# Shaping a minibinder against a sigma factor

A methionine lies on one of the target's helices, a flexible, oily side chain surrounded by a histidine, glutamates and arginines. The target is a sigma-70 family RNA polymerase sigma factor from Myxococcota, and the binder is a helical protein of 65 residues. Every structure here, and every gain, loss or tie, is a computational estimate rather than a measurement.

Target sequence: MSELPEFRRIFDEHAAFVWRSLRYLGVAERDVEDHVQEVFVAVHRRLGEFEWRSSLRTWIYAFCLRVASDYRRRAHVRRERFPSEFPEPQLNPNQERQVEHREMRDRLVAALEQLDDAKREVFVLYEIEELEMKDVVALVGCPLQTGYSRLRAARKILEESLQIAPQPHESEAEVAAESSRKEGA

Starting binder: MRRVEKEYEEVMNAKGVSPLKKLVSLVKLLEILESAEENGEDSEETKQLIERLLKAYRKFKERNQ

Predicted starting complex, target first:
Amino acid sequence: MSELPEFRRIFDEHAAFVWRSLRYLGVAERDVEDHVQEVFVAVHRRLGEFEWRSSLRTWIYAFCLRVASDYRRRAHVRRERFPSEFPEPQLNPNQERQVEHREMRDRLVAALEQLDDAKREVFVLYEIEELEMKDVVALVGCPLQTGYSRLRAARKILEESLQIAPQPHESEAEVAAESSRKEGA
Amino acid sequence: MRRVEKEYEEVMNAKGVSPLKKLVSLVKLLEILESAEENGEDSEETKQLIERLLKAYRKFKERNQ
């Protein structure tokens, strides 16, 4: 029964990644802490079964995918409109900074909502959580080439969404870089 | 923290980095810095880097709206 210190270390090391993964996979911020707990309860129960055939992080993310998928099925039935009672603003400087950070994350989350589940899972695991594609495709259950194809499609869909309002000044620098292909080496 | 600052500079100044990748990187870096702040690494360097990231986001938002 000396697994508590090992589990505690695993929790401390991976809790932030689990929290972010669930958020980007569609678990609302209000609900995410309960679902982080659900992930780690499952990890604790099965830690002795982990056989080091994959990284521990990849193994834990399998639980994240299942928990998020189950949550999304239930959330589809529920209303999502919680913030109808916004607190009246208390005007302090930290409140404005927190609003901007939340806005930035919400913009990314909203963009991810434009993707179907298959593309979203690949994009979140590869681009955001920085798993290697071989681990991503093992988690989601698709061929390696399909994983890269989904990633490319996800990027294109999201990039087009962001380019609805092009800016010529900064866009010209990006266009020049793209057309040169950085072949200056 | 030096790794975070270096990563920010590489992403924001690199050629061929899409606006989407910049947004993702800004969000990730900000979350790392705020987590460090909560864990007691709340130096003036951390606060100023957070402000730089928020300014970069505002500029990004103006270009992509």

The binder's second helix lays Leu20, Val24, Val27 and Leu30 along a largely nonpolar strip of the target, which includes that methionine, Met104. Its third helix adds mostly charged contacts alongside. Each step mutates the parent sequence, meaning the best design so far. Mutated residues always belong to the binder, and the partners they touch belong to the target.

## Asparagine for Ser18, tyrosine for Leu30, glutamine for Glu51

Q: Loop residue Ser18 hydrogen-bonds to target Glu159, Leu30 rests against His101 and Met104, and Glu51 grazes Arg97. With asparagine, tyrosine and glutamine in their respective places, does predicted binding drop?

A: No, it holds about steady, and the parent stays. Asn18 keeps the hydrogen bond, and Gln51 remains marginal. Tyr30 gives up Met104 but hydrogen-bonds to His101, which binder Glu34 releases. Gains and losses may cancel, though the individual effects cannot be separated.

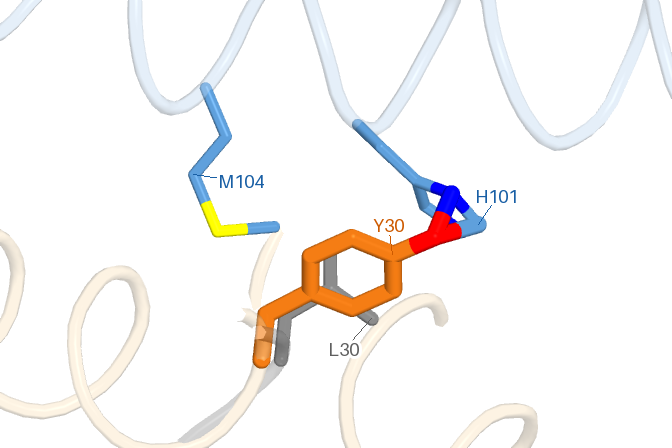
Tyrosine (new, orange) in place of Leu30 (old, gray), with target His101 and Met104 in blue. Throughout, dashed lines are the polar contacts of just the one model drawn; the text goes by what most predictions agree on, which may be fewer bonds.

## Phenylalanine in place of Glu31

Q: Glu31, on the second helix, forms salt bridges with target Arg20 and Arg105 and a hydrogen bond with Tyr24. How does phenylalanine in its place alter the modelled interaction?

A: It leaves the strength much the same, and the mutation is not kept. The ring lies against target Trp19, Arg20, Tyr24 and Arg105. Aromatic faces suit arginines and other rings, so packing plausibly makes up for the lost polar bonds.

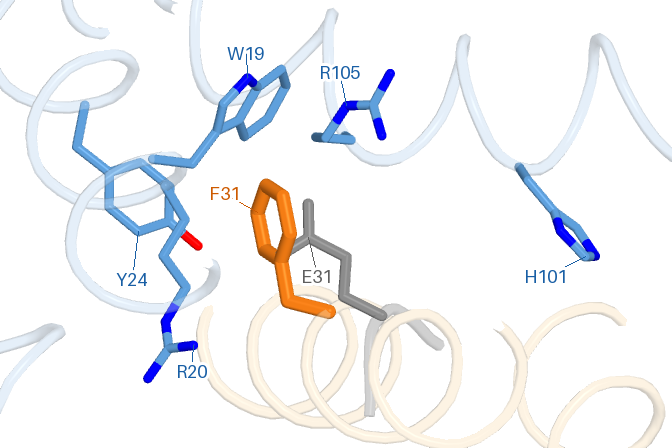
Phenylalanine in place of Glu31, with target Trp19, Arg20, Tyr24, His101 and Arg105.

## Glutamate in place of Leu54

Q: Leu54, on the third helix, leans on target Arg97. Is glutamate in its place expected to enhance or reduce affinity?

A: It is expected to enhance it, and this becomes the parent sequence. Glu54 forms a salt bridge with Arg97 and a hydrogen bond with His101. These polar partners seem better served by a carboxylate than by leucine, despite the like charge of nearby target Glu100.

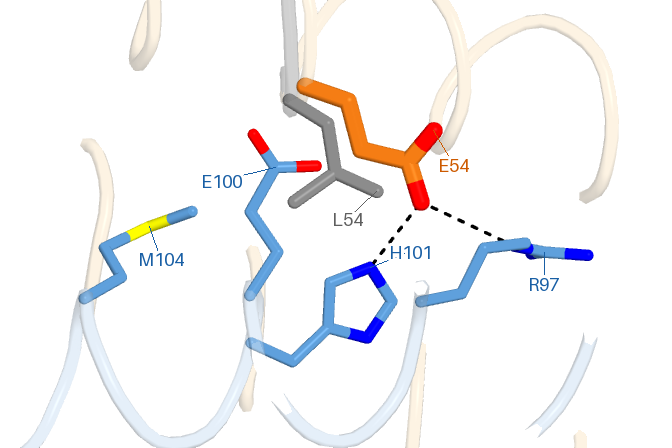
Glutamate in place of Leu54, with target Arg97, Glu100, His101 and Met104.

## Tyrosine in place of Lys61

Q: Lys61, late in the third helix, makes a salt bridge with target Glu103. Is tyrosine in its place predicted to outperform the parent?

A: No, it underperforms and is set aside. Tyr61 meets Arg107 and hydrogen-bonds to the backbone of Leu162, but the Glu103 pairing is gone, as is the bridge from binder Glu54 to Arg97. The new contacts apparently do not repay those losses.

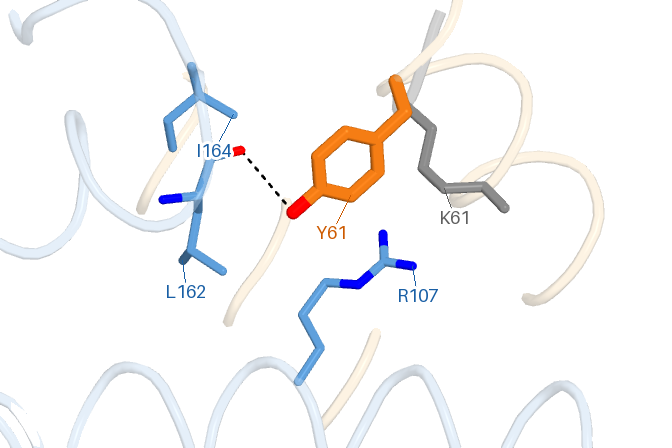
Tyrosine in place of Lys61, with target Arg107, Leu162 and Ile164, the old binder overlaid on the new pose.

## Aspartate in place of Glu31

Q: In the current parent, Glu31 touches target Arg20, hydrogen-bonds to Tyr24 and pairs with Arg105. Does aspartate in its place raise, lower or preserve computed binding?

A: It preserves it, so glutamate stays. The shorter acid still reaches Tyr24 and bridges to both arginines. Taken with the phenylalanine result, this suggests a position that can be satisfied in several ways.

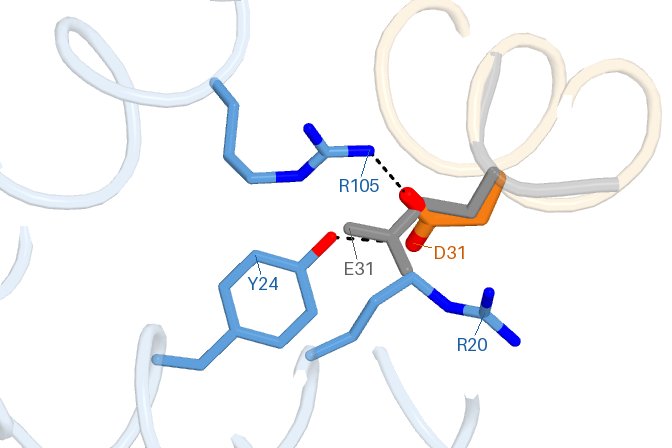
Aspartate in place of Glu31, with target Arg20, Tyr24 and Arg105, the old binder overlaid on the new pose.

## Arginine in place of Lys28

Q: Lys28, on the second helix, pairs with Glu130 in a target loop. Relative to the parent, would arginine in its place be expected to raise or lower binding?

A: Neither, most likely, and lysine is retained. Arg28 keeps the salt bridge and lies against Ile128 and Glu130. Either long, positive side chain seems able to serve this acidic spot.

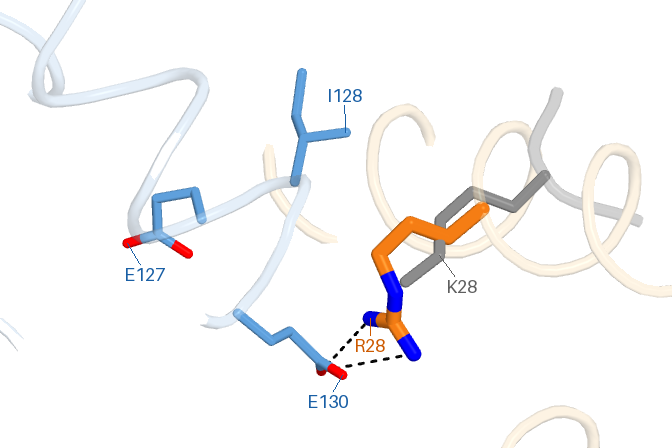
Arginine in place of Lys28, with target Glu127, Ile128 and Glu130.

## Isoleucine in place of Leu30

Q: Leu30 sits against target His101 and Met104. With isoleucine in its place, does predicted binding drop?

A: Yes, it drops sharply, and leucine stays. Ile30 touches the same residues, so its own contacts do not explain the fall. Elsewhere, binder Glu54 loses its bridge to Arg97, and the backbone of binder Asn64 loses a hydrogen bond to Arg107. Isoleucine branches close to the backbone, which may change how the helices settle.

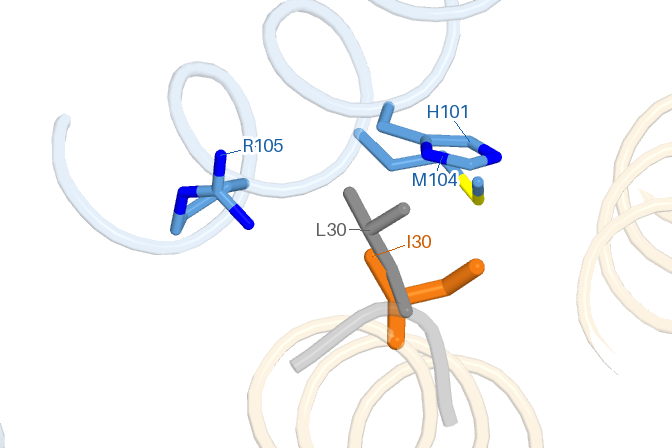
Isoleucine in place of Leu30, with target His101, Met104 and Arg105.

## Methionine in place of Glu34

Q: Glu34, one turn beyond Leu30, now forms a salt bridge with target Arg105. How does methionine in its place alter the modelled interaction?

A: The interaction is greatly diminished, and the mutation is discarded. Met34 rests on His101 but cannot answer the arginine's charge, and binder Val27 also loses touch with Arg105. An acid probably matters here, at the basic margin of the nonpolar strip.

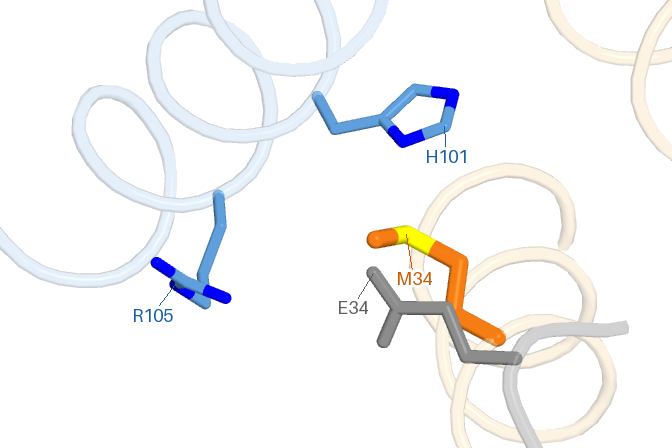
Methionine in place of Glu34, with target His101 and Arg105.

## Serine in place of Leu30

Q: Leu30 still covers target His101 and Met104. Is serine in its place expected to enhance or reduce affinity?

A: It is expected to reduce it, so the parent stands. Ser30 hardly reaches either residue, which probably leaves the surface underfilled. Yet it fares less badly than isoleucine, so bulk alone cannot account for this position.

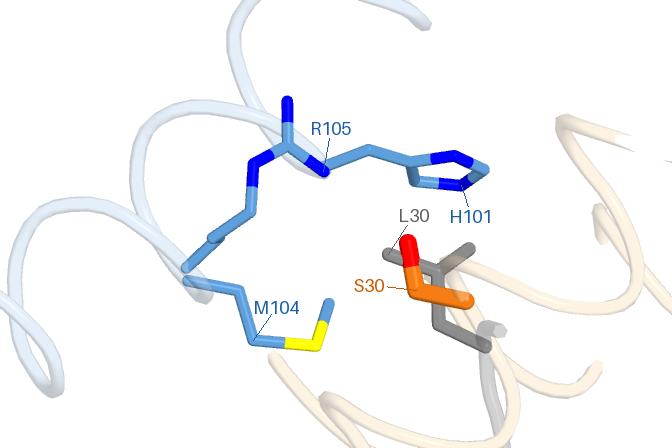
Serine in place of Leu30, with target His101, Met104 and Arg105.

## Tryptophan in place of Tyr57

Q: Tyr57, on the third helix, lies across target Glu100, Glu103 and Met104. Is tryptophan in its place predicted to outperform the parent?

A: Yes, it outperforms, and it is carried forward. Trp57 keeps those partners and extends to Arg107, while binder Lys28 gains a hydrogen bond to the backbone of Glu127. The broader ring probably helps by covering the methionine and the hydrocarbon stems of its charged neighbours.

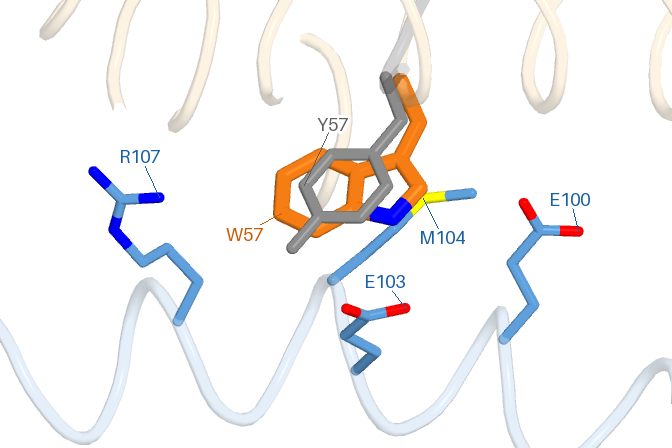
Tryptophan in place of Tyr57, with target Glu100, Glu103, Met104 and Arg107.

## Threonine for Ser25, leucine for Ile50, tryptophan for Phe60

Q: Ser25, on the second helix, has no lasting target contact. On the third, Ile50 brushes target His101 and Phe60 brushes Arg107. Does putting threonine, leucine and tryptophan in their respective places raise, lower or preserve computed binding?

A: It raises it, and all three enter the parent sequence. Thr25 stays clear of the target, and Leu50 only skims Arg97 and His101. Trp60 settles against Arg107 and Leu162, displacing the contact that binder Leu23 had with the latter. The larger ring is a plausible contributor, but no variant isolates it.

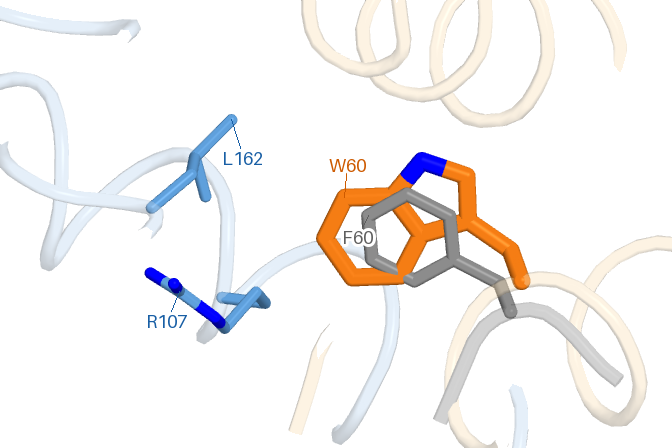
Tryptophan in place of Phe60, with target Arg107 and Leu162.

## Phenylalanine in place of Leu30

Q: Leu30 retains its contacts with target His101 and Met104. Relative to the parent, would phenylalanine in its place be expected to raise or lower binding?

A: Lower it, most likely, and leucine is kept. Phe30 reaches Arg97 as well, but binder Glu34 swaps its Arg105 bridge for a hydrogen bond to His101. The ring may disturb its neighbours. Tyrosine was tolerated earlier, though with its own hydrogen bond, companion mutations and a different parent, so rings are not ruled out.

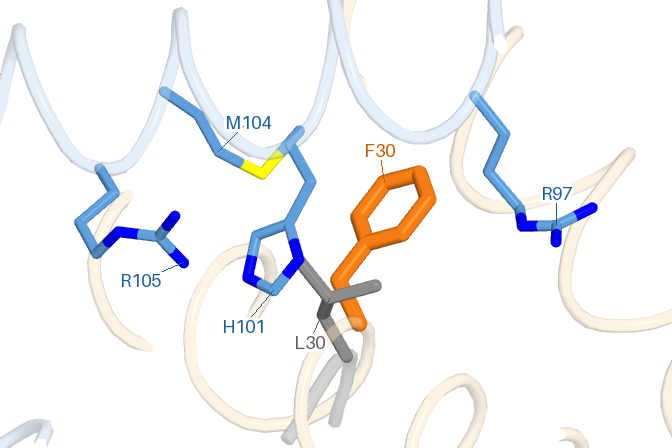
Phenylalanine in place of Leu30, with target Arg97, His101, Met104 and Arg105.

## Isoleucine in place of Leu26

Q: Leu26, on the second helix, touches target Met104. With isoleucine in its place, does predicted binding drop?

A: No, it holds roughly level, and the parent is unchanged. Ile26 maintains the nonpolar contact with Met104. This position appears less particular about branching than position 30.

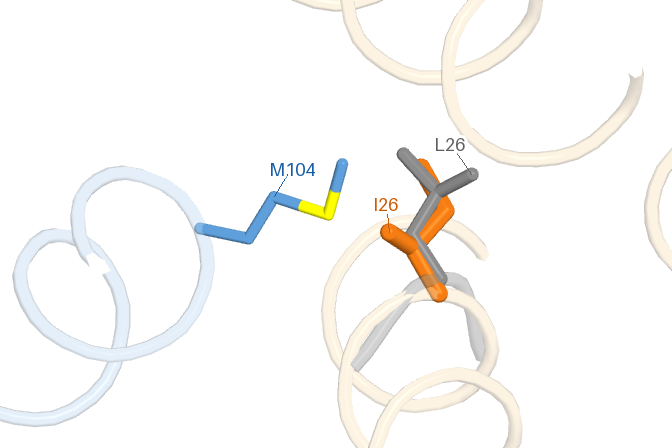
Isoleucine in place of Leu26, with target Met104.

## Glutamate in place of Lys47

Q: Lys47, early in the third helix, makes no sustained contact with the target. How does glutamate in its place alter the modelled interaction?

A: Its strength is essentially unaltered, and lysine remains. Glu47 does form a salt bridge with Arg97. That arginine already pairs with binder Glu37 and Glu54, so another acid may have little to add.

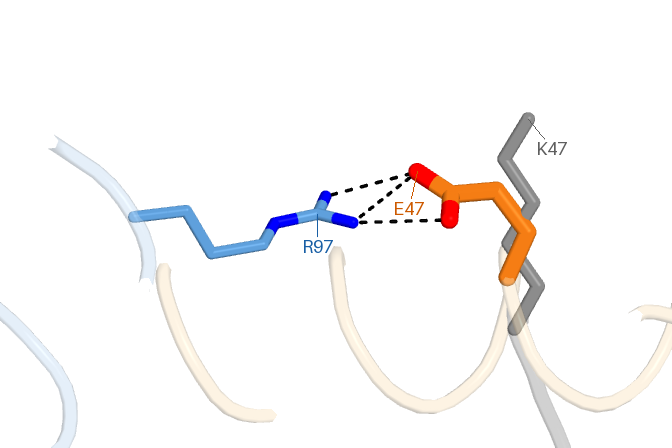
Glutamate in place of Lys47, with target Arg97.

## Leucine in place of Asn64

Q: Asn64, near the binder's C-terminus, lightly touches target Leu162 and Ile164. Is leucine in its place expected to enhance or reduce affinity?

A: It is expected to reduce it, and it is not adopted. Leu64 merely skims Arg107, Gln163 and Ile164. The pose shifts, and binder Trp60 loses Arg107 and Leu162. The leucine seems to find no snug nonpolar seat that would offset this.

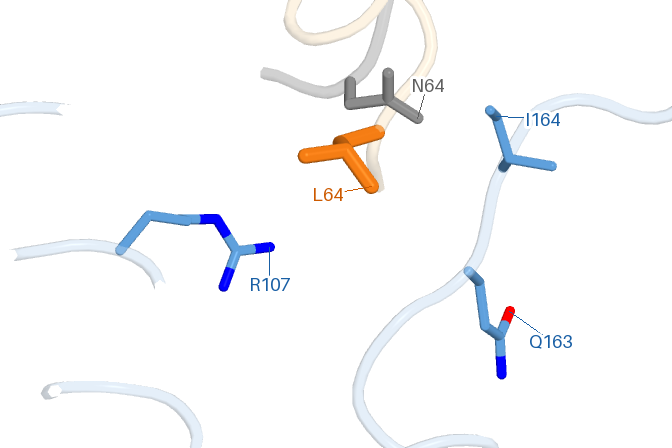
Leucine in place of Asn64, with target Arg107, Gln163 and Ile164.

## Aspartate in place of Glu37

Q: Glu37, at the end of the second helix, bridges to target Arg97. Is aspartate in its place predicted to outperform the parent?

A: No, they perform alike, and glutamate stays. The shorter Asp37 loses steady contact with the target, while binder Glu34 gains a hydrogen bond to His101. The bridge looks dispensable, perhaps because binder Glu54 still serves Arg97.

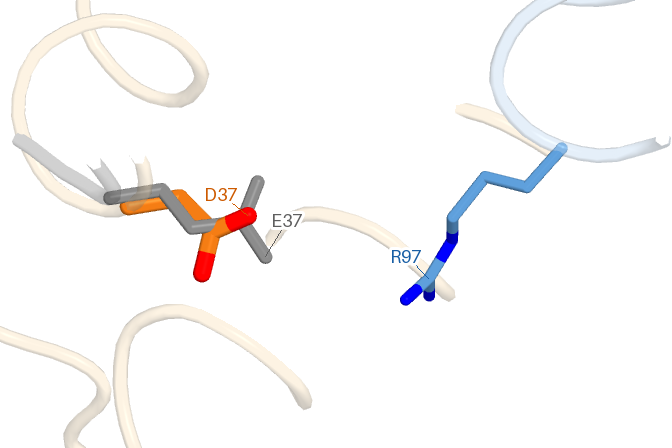
Aspartate in place of Glu37, with target Arg97.

## Isoleucine in place of Val27

Q: Val27, midway along the second helix, nestles against target Met104 and Leu108. Does isoleucine in its place raise, lower or preserve computed binding?

A: It lowers it, so valine is retained. Ile27 also reaches target Tyr24 and Arg105, but binder Leu23 loses Arg107, and binder Lys28 loses its bond to the Glu127 backbone. The extra carbon may crowd an already close fit.

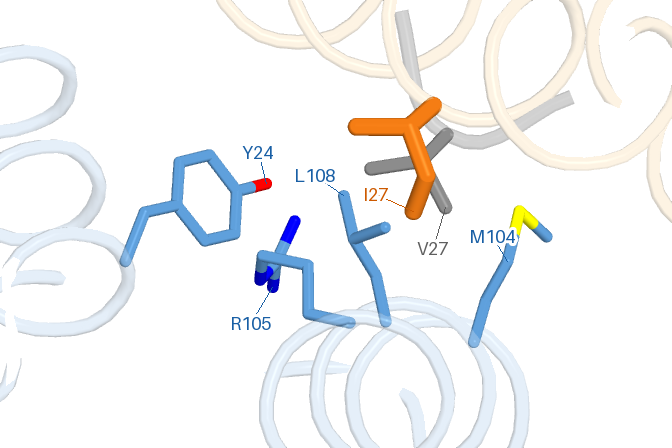
Isoleucine in place of Val27, with target Tyr24, Met104, Arg105 and Leu108.

## What this target wants from a binder

The best design overall carries Thr25, Leu50, Glu54, Trp57 and Trp60. It is predicted to bind far better than the starting sequence, with a confidently modelled interface.

Final binder: MRRVEKEYEEVMNAKGVSPLKKLVTLVKLLEILESAEENGEDSEETKQLLERLEKAWRKWKERNQ

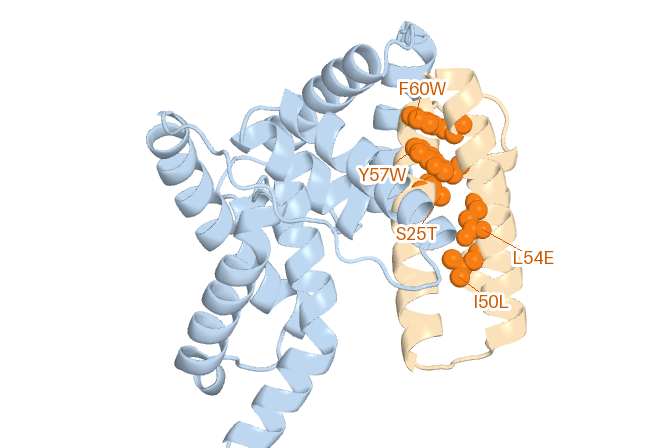
The whole final complex, with the target pale blue, the binder pale orange and the side chains that differ from the start as orange spheres.

The predictions favor a closely fitted aliphatic core. Binder Leu30 and Val27 cover the strip formed by target His101, Met104 and Leu108, and position 26 accepts leucine or isoleucine. Binder Leu20 and Val24, never varied, extend the core to target Phe123. Beside it, tryptophan at binder position 57 spans target Met104 and Arg107. Tryptophan at 60 may help too, though it was tried only with other mutations.

Around that core, the predictions favor complementary charges: binder Glu54 facing target Arg97 and His101, binder Glu34 facing Arg105, binder Lys61 facing Glu103, and lysine or arginine at 28 facing Glu130. Binder position 31 takes either acid or phenylalanine.

They argue against isoleucine, serine or phenylalanine at binder position 30, extra bulk at 27, trading the charges at 34 and 61 for methionine and tyrosine, and leucine at 64. Further acid around target Arg97 brings no predicted gain, and a new contact is worth little if it unseats those already in place.